The target is a DUF3846 domain-containing protein from Streptomyces, and the sequence used here may represent a single domain of it. The binding site combines a largely nonpolar helical surface with the loops beside it.

Target sequence: MSAAFALVLRPDSSFDVIEWRSTGDTLNTLYREIDCTSIAVVDLSSEVSMWLDDEGMFKNSPVNIPALTLYAISAPVHQPYHGTAVFTGGPDARGDTTGLTLDQCRALLKLAGINAPTVPAPRAN

Starting design, a 69-residue minibinder: SRFIRVEIEVEESGPEGERRYVVRIPFEVPEGERERWTAERVRENLEAALRAVEEADPRYRFRLEVEEA

The predicted pose of the binder on its target:
């Protein structure tokens, strides 16, 4: 399966699967999808990264319960995550942020408690 | 398959009022990880995470239920 996607997961449990090209304009994609000017990254594993608004708590954005539960199932978490989360792959050998496969996106949605038996067609970004 | 049923009752308060809802997660335990992932461990991780949110963000209160299905 091609690792050409990212998962956008929102505090209200709405989501999008988007196209993700590691050589594209990935930073502007993150700014647009998260609606922020300063991003932070949290690594779930060597294969999955979560991107968030670095200022989400300051802006009083809602806590992203689906993203929090997804991470907390695997490891202790001692801080909240706010606003829209974007999940990508990890860095490749060149340091570029890779995408996820559709199977990885489905697995993340399942772990977040979102029932999506068929993942919608990916959205262009 | 082995499932752990997670329910998180969320109370979200703010200047515009209160919102209450339930997040339900049918966490499916991977076949090779049954001894690693028990209902007790899932409860411990989630309880710590939800407590951290309550301590950091006064808008939120939670009630957690975790059990094997």
């Amino acid at each position: 399966m091609s690792a050409a996607f990212a998962l956008v997961l929102r505090p209200d449990s709405s989501f999008d699967v988007i196209e993700w090209r590691s050589t594209g304009d990935t930073l502007n994609t993150l700014y647009r999808e998260i609606d922020c000017t300063s991003i932070a990254v949290v690594d779930l594993s060597s294969e999955v990264s979560m991107w968030l608004d670095d200022e989400g708590m300051f802006k009083n954005s809602p806590v992203n319960i689906p993203a929090l539960t997804l991470y907390a199932i695997s490891a202790p978490v001692h801080q909240p995550y706010h606003g829209t989360a974007v999940f990508t792959g990890g860095p490749d050998a060149r340091g570029d942020t890779t995408g996820l496969t559709l199977d990885q996106c489905r697995a993340l949605l399942k772990l977040a408690g979102i029932n999506a038996p068929t993942v919608p067609a990916p959205r262009a970004n | 398959s082995r499932f752990i049923r997670v329910e998180i009752e969320v109370e979200e308060s703010g200047p515009e009022g209160e919102r209450r809802y339930v997040v339900r997660i049918p966490f499916e335990v991977p076949e090779g990880e049954r001894e690693r992932w028990t209902a007790e461990r899932v409860r411990e991780n989630l309880e710590a995470a939800l407590r951290a949110v309550e301590e950091a963000d006064p808008r939120y209160r939670f009630r957690l239920e975790v059990e094997e299905a």

On the target, the helical part of the site includes Ile65, Leu68, Thr69, Ala72, Ile73, Lys110 and Leu111, while the loops contribute Asn60 to Val63 and Val77 to His82. All structures are models, and each mutation's effect on binding is computed rather than measured. The starting design serves as the current lead until a mutant outperforms it.

## Mutant 1: R59K

Can lysine stand in for arginine at binder loop position 59? R59K is predicted to be very harmful. Arg59 lies against target Asn60 and hydrogen-bonds to the backbone of Asn60 and Ser61, whereas the mutant cannot be placed reliably on the target. Lysine keeps the positive charge, so the likely loss is arginine's broad guanidinium group, which can donate hydrogen bonds in several directions.

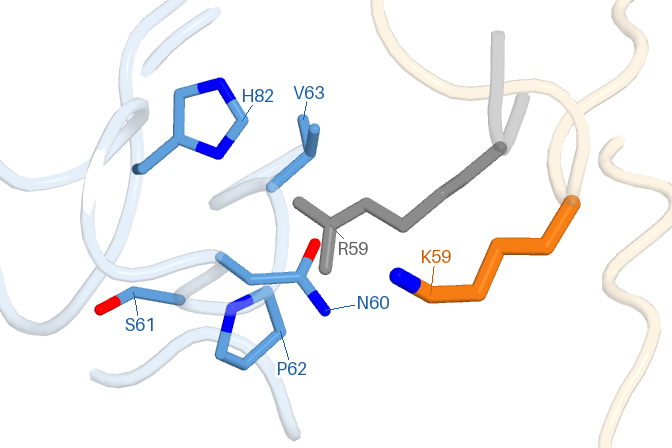
R59K is shown with the old side chain in gray, the new one in orange, and target residues including Asn60 and Ser61 in blue. The close-ups each come from a single predicted structure, whose polar contacts are dashed; the discussion ignores those that don't recur across predictions.

## Mutant 2: V23M

What does V23M do in the binder's second strand? It is predicted to be neutral. Val23 only grazes target Ile65, while the longer methionine rests against it, and binder Tyr60 also reaches Ile65. However, binder Ala56 loses target Pro80, and binder Asp57 loses its hydrogen bond to target His82. Gains and losses may cancel, and the mutation is not kept.

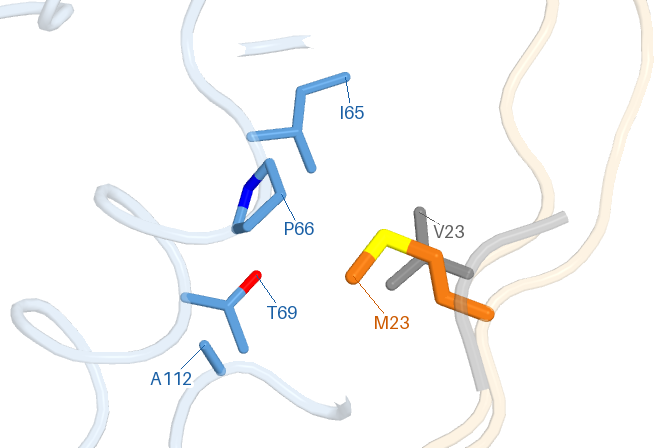
V23M is shown with target Ile65, Pro66, Thr69 and Ala112.

## Mutant 3: V53I

How does V53I, in the binder's helix, compare with the current lead? Predicted affinity decreases. Val53 nestles among target Val63, Leu68 and Pro80, but isoleucine loses Leu68. Binder Ala56 also leaves Pro80, although binder Leu46 picks up target Ala72. The extra carbon may keep the helix from settling into a spot that valine already fills.

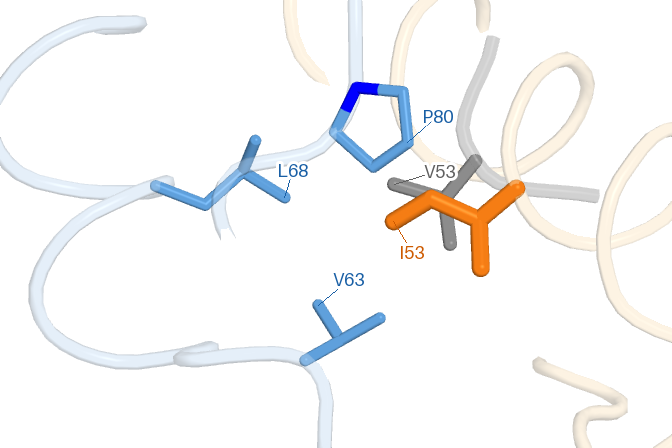
V53I is shown with target Val63, Leu68 and Pro80.

## Mutant 4: V6I

What happens when V6I adds a carbon in the binder's first strand? The mutation is predicted to be beneficial. Neither side chain touches the target consistently in these models, so the contacts do not explain the result. Better packing within the binder is one possibility. This mutant becomes the current lead.

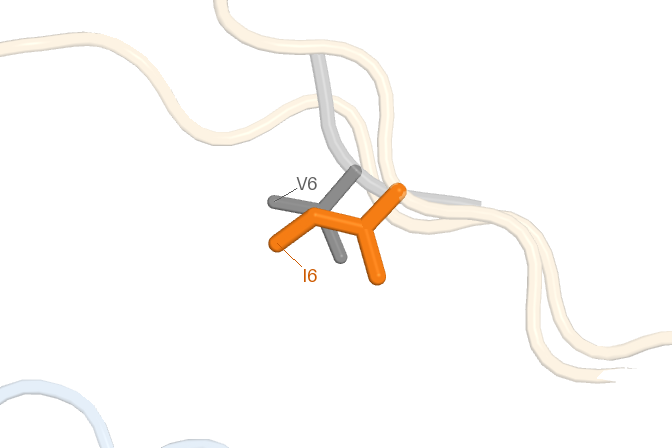
V6I is shown with no target residue near enough to draw.

## Mutant 5: I25P

What is the effect of I25P in the second strand? Predicted affinity decreases sharply. Ile25 lies across target Thr69 and Gly113, and proline retains only Thr69. Besides its shorter reach, proline lacks a backbone NH and restricts backbone angles, so it may also distort the strand.

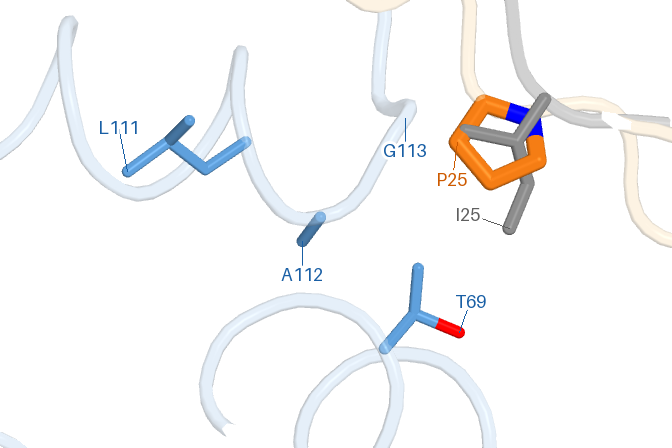
I25P is shown with target Thr69, Leu111, Ala112 and Gly113.

## Mutant 6: E28S and L46A

How does the binder fare with E28S in the second strand and L46A in the helix? The pair is predicted to be strongly deleterious, and the modelled complex becomes uncertain. In the current lead, Glu28 forms a salt bridge with target Lys110, and Leu46 covers target Thr69 and Ala72. Serine removes the charge and alanine removes most of the nonpolar bulk. Either could matter, and this mutant cannot separate them.

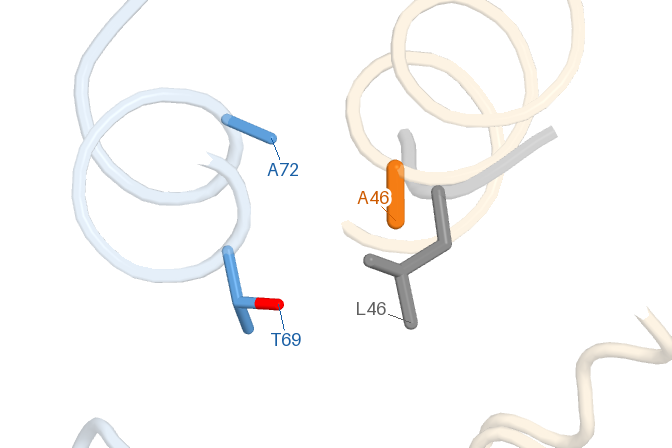
L46A is shown with target Thr69 and Ala72.

## Mutant 7: F27R

Can arginine replace phenylalanine in the second strand? F27R is predicted to be very harmful. The ring of Phe27 sits against target Ile73 and Leu111, while arginine makes no lasting contact with the target. These hydrocarbon side chains offer nothing to compensate for burying a charge, which probably accounts for the loss.

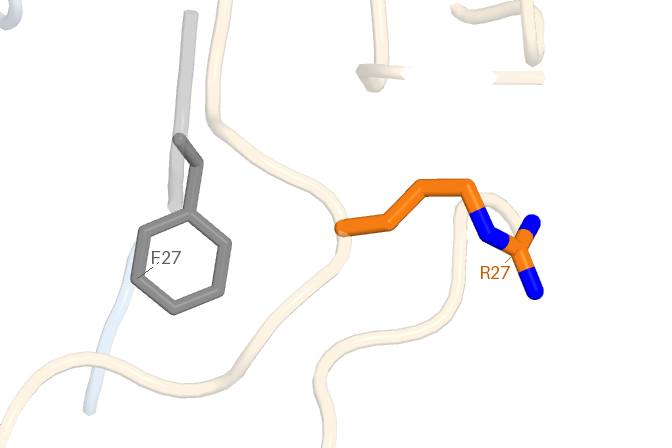
F27R is shown with the old binder laid onto the new pose and no target residue near enough to draw.

## Mutant 8: I8N

What follows from I8N in the first strand? Predicted affinity decreases greatly, and no dependable binding arrangement emerges. Ile8 only brushes target Thr69, so the direct contact seems too small to explain this. Isoleucine may instead support the binder's hydrophobic core, a role for which polar asparagine is poorly suited.

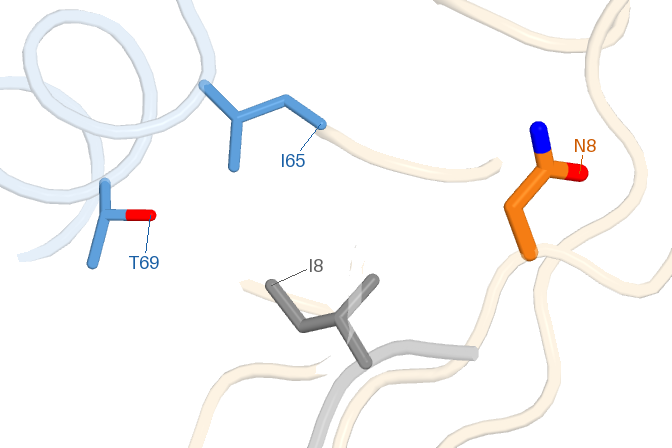
I8N is shown laid onto the earlier design's pose, with target Ile65 and Thr69.

## Mutant 9: A56V

What does A56V do near the end of the binder's helix? It is predicted to be harmful. Ala56 touches target Pro80, and valine keeps that contact while adding target Met57. The contacts therefore give no reason for the decline. Valine's branching near the backbone suits a helix less well than alanine does, which may outweigh the added surface.

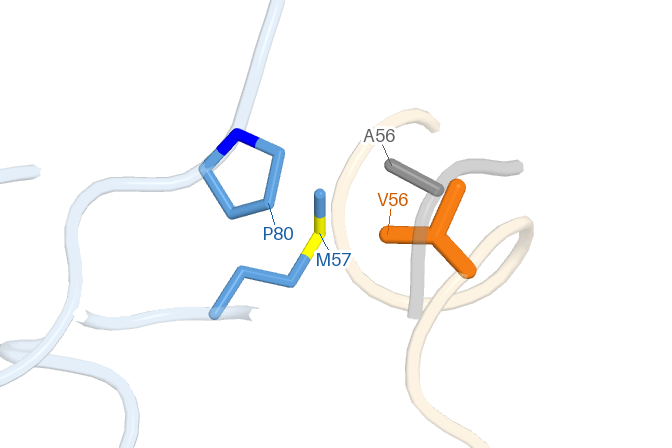
A56V is shown with target Met57 and Pro80.

## Mutant 10: V53L and Y60F

What comes of combining V53L in the helix with Y60F in the third strand? Together they are predicted to be highly deleterious, leaving the binder's position in doubt. Val53 ordinarily fits among target Val63, Leu68 and Pro80, while Tyr60 leans on Val63 and hydrogen-bonds to its backbone. Leucine may crowd the site, as isoleucine seemed to, and phenylalanine lacks the hydroxyl available for hydrogen bonding. Their separate effects are unknown.

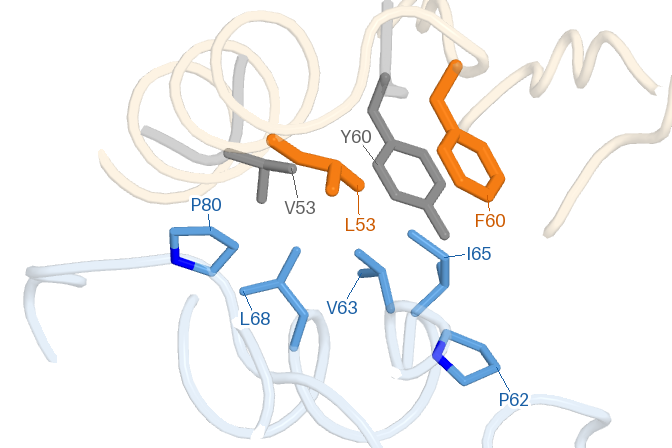
V53L and Y60F are shown with target Pro62, Val63, Ile65, Leu68 and Pro80.

## Mutant 11: E28N

How does E28N change the picture in the second strand? Predicted affinity decreases. The salt bridge from Glu28 to target Lys110 disappears, and the shorter, uncharged asparagine finds no steady partner on the target. This suggests that the charge pair is useful in the current lead, and that losing it may have contributed to the result for E28S with L46A.

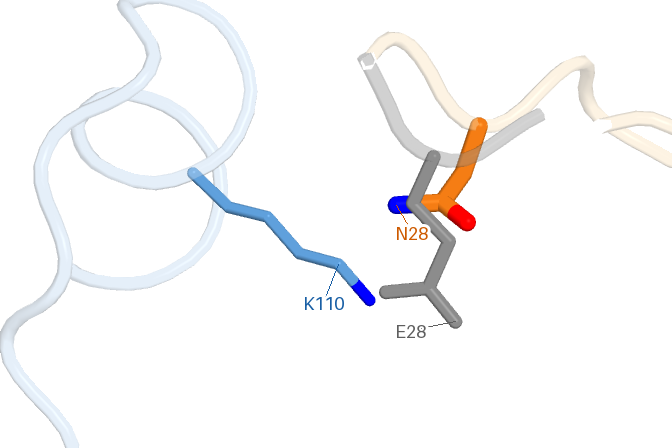
E28N is shown with target Lys110.

## Mutant 12: V42L and A52L

What happens with two new leucines in the helix, V42L and A52L? The pair is predicted to be helpful. Val42 has no regular target contact, but Leu42 reaches target Ile73. Ala52 merely skims the target loop around Val77, whereas Leu52 settles against His78, Gln79 and Pro80. Binder Asn45 loses its hydrogen bond to the backbone of target Ala72. The added packing plausibly outweighs that loss, though neither leucine can be credited alone. Both join Ile6 in the current lead.

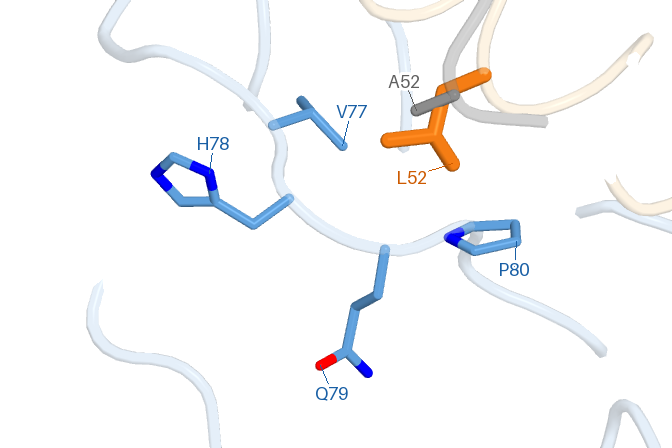
A52L is shown with target Val77, His78, Gln79 and Pro80.

## Mutant 13: R59G

What if R59G removes the side chain at loop position 59? Predicted affinity decreases steeply. Glycine keeps none of arginine's contacts with target Asn60 and Ser61. Binder Val53 also loses target Leu68, and the bond from binder Asp57 to target His82 breaks. Binder Ile25 gains target Leu111 and the Asn45 hydrogen bond returns, but these apparently cannot compensate. Taken with R59K, this points to arginine as a specific anchor for the target loop.

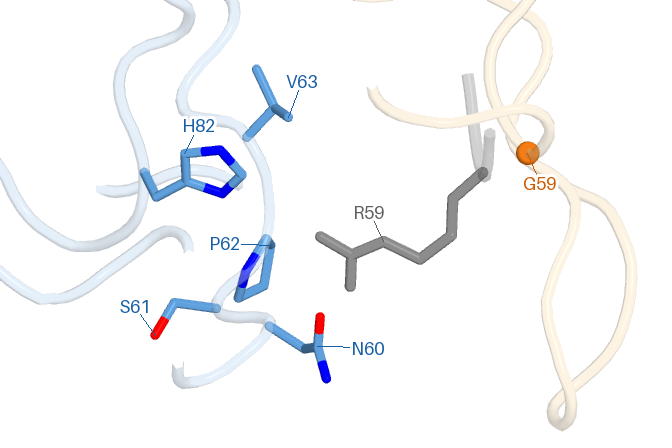
R59G is shown with target Asn60, Ser61, Pro62, Val63 and His82.

## Mutant 14: L52M

Does it matter whether helix position 52 holds leucine or methionine? L52M is predicted to be harmless, with no clear gain. Methionine keeps target His78, Gln79 and Pro80 and adds Val77, while binder Asp57 loses its bond to target His82. This loop seems to accept either sizeable nonpolar side chain. The current lead keeps Leu52.

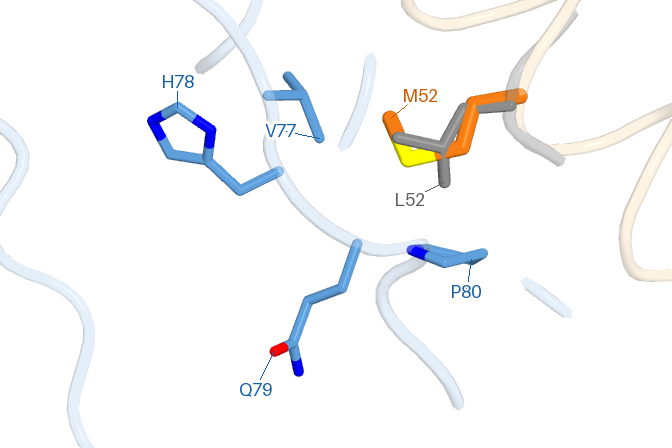
L52M is shown with target Val77, His78, Gln79 and Pro80.

## Mutant 15: I25L and Y60I

How do I25L in the second strand and Y60I in the third perform together? They are predicted to be very harmful, and the model of the complex is unreliable. In the current lead, Ile25 meets target Thr69, Ala112 and Gly113, and Tyr60 both packs against and hydrogen-bonds to target Val63. Leucine shifts the branch point at 25, while isoleucine removes the ring and hydroxyl at 60. Both mutants lacking Tyr60 fare badly, but each carries a second mutation, so its importance remains an inference.

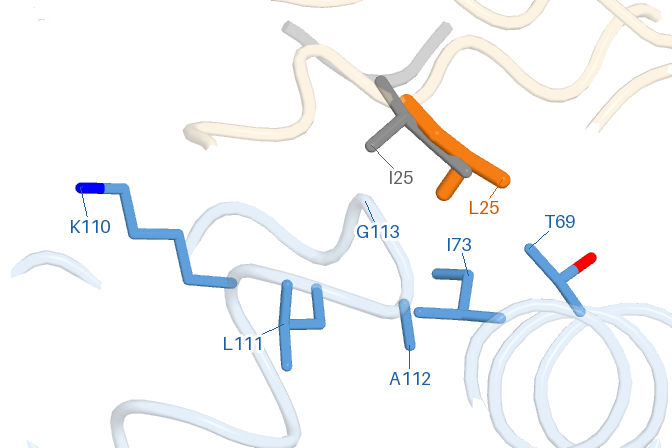
I25L is shown with target Thr69, Ile73, Lys110, Leu111, Ala112 and Gly113.

## Mutant 16: V23M

What does V23M do now that the current lead carries Ile6, Leu42 and Leu52? Predicted affinity increases greatly. Where valine scarcely reaches target Ile65, methionine now spans Ile65 and Thr69. Binder Ile25 gains target Leu111, binder Tyr60 gains Ile65, and binder Arg59 adds a hydrogen bond to target Asn60. The Glu28 salt bridge and the Asp57 hydrogen bond are lost, so neither appears indispensable.

The same mutation was predicted to be neutral in the starting design. The intervening mutations may seat the binder so that methionine fits more fully. Met23 joins the current lead.

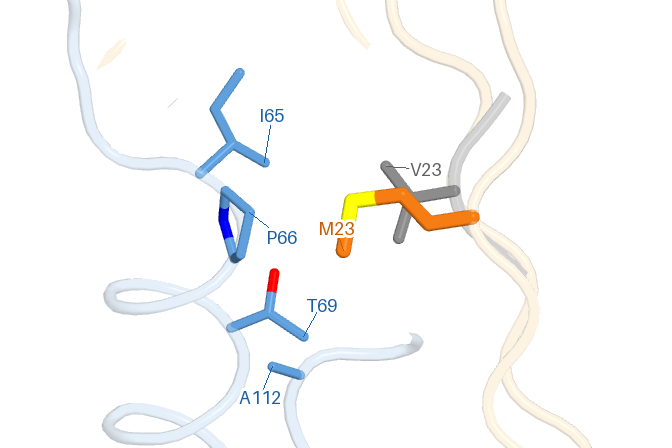
V23M is shown with target Ile65, Pro66, Thr69 and Ala112.

## Mutant 17: V10Q

What is the effect of V10Q in the first strand? It is predicted to be strongly deleterious. Val10 rests on target Ile65, but glutamine holds no steady target contact. Binder Val53 also loses target Pro80, and binder Arg59 loses its hydrogen bonds to target Asn60, although binder Leu46 and Leu52 gain some packing. A polar amide probably disrupts the nonpolar cluster around Ile65, and the current lead keeps Val10.

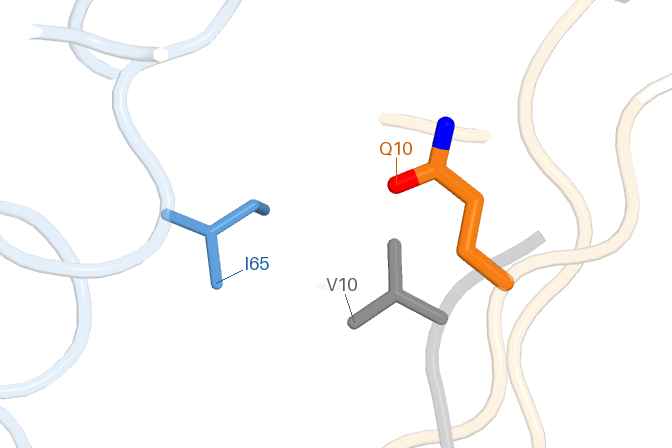
V10Q is shown with target Ile65.

## What the target wants

The best design carries V6I, V23M, V42L and A52L. It is predicted to bind far better than the starting design, and its interface is modelled with confidence.

Final sequence: SRFIRIEIEVEESGPEGERRYVMRIPFEVPEGERERWTAERLRENLEAALRLVEEADPRYRFRLEVEEA

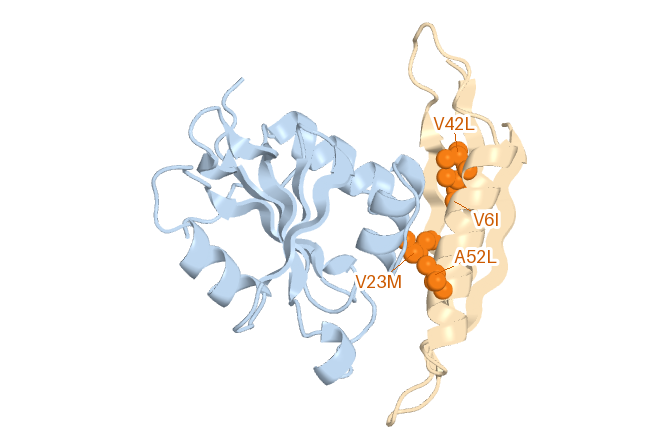
The whole final complex is shown with the target in pale blue, the binder in pale orange, and side chains that differ from the start as orange spheres.

The predictions favor continuous nonpolar cover over the target's helical surface. Binder Val10, Met23, Tyr60 and Phe62 surround target Ile65, while binder Ile8, Met23, Ile25 and Leu46 cover target Thr69. Binder Ile6, Ile25, Phe27, Trp37 and Leu42 gather around target Ile73, with Ile25 and Phe27 extending to target Leu111.

Along the binder's helix, the models favor matching size to the available room: leucine or methionine at 52 against the target loop around His78, but valine at 53 and alanine at 56. Among polar contacts, they most clearly favor Arg59 against target Asn60 and Ser61, and probably Tyr60 against the backbone of target Val63. Glutamate at 28 is preferred to asparagine, although the final model lacks its salt bridge.

The predictions argue against polar or charged replacements at binder positions 8, 10 and 27, proline at 25, extra bulk at 53 or 56, and giving up Arg59, even for lysine. They also suggest revisiting a neutral mutation once other parts of the interface have changed.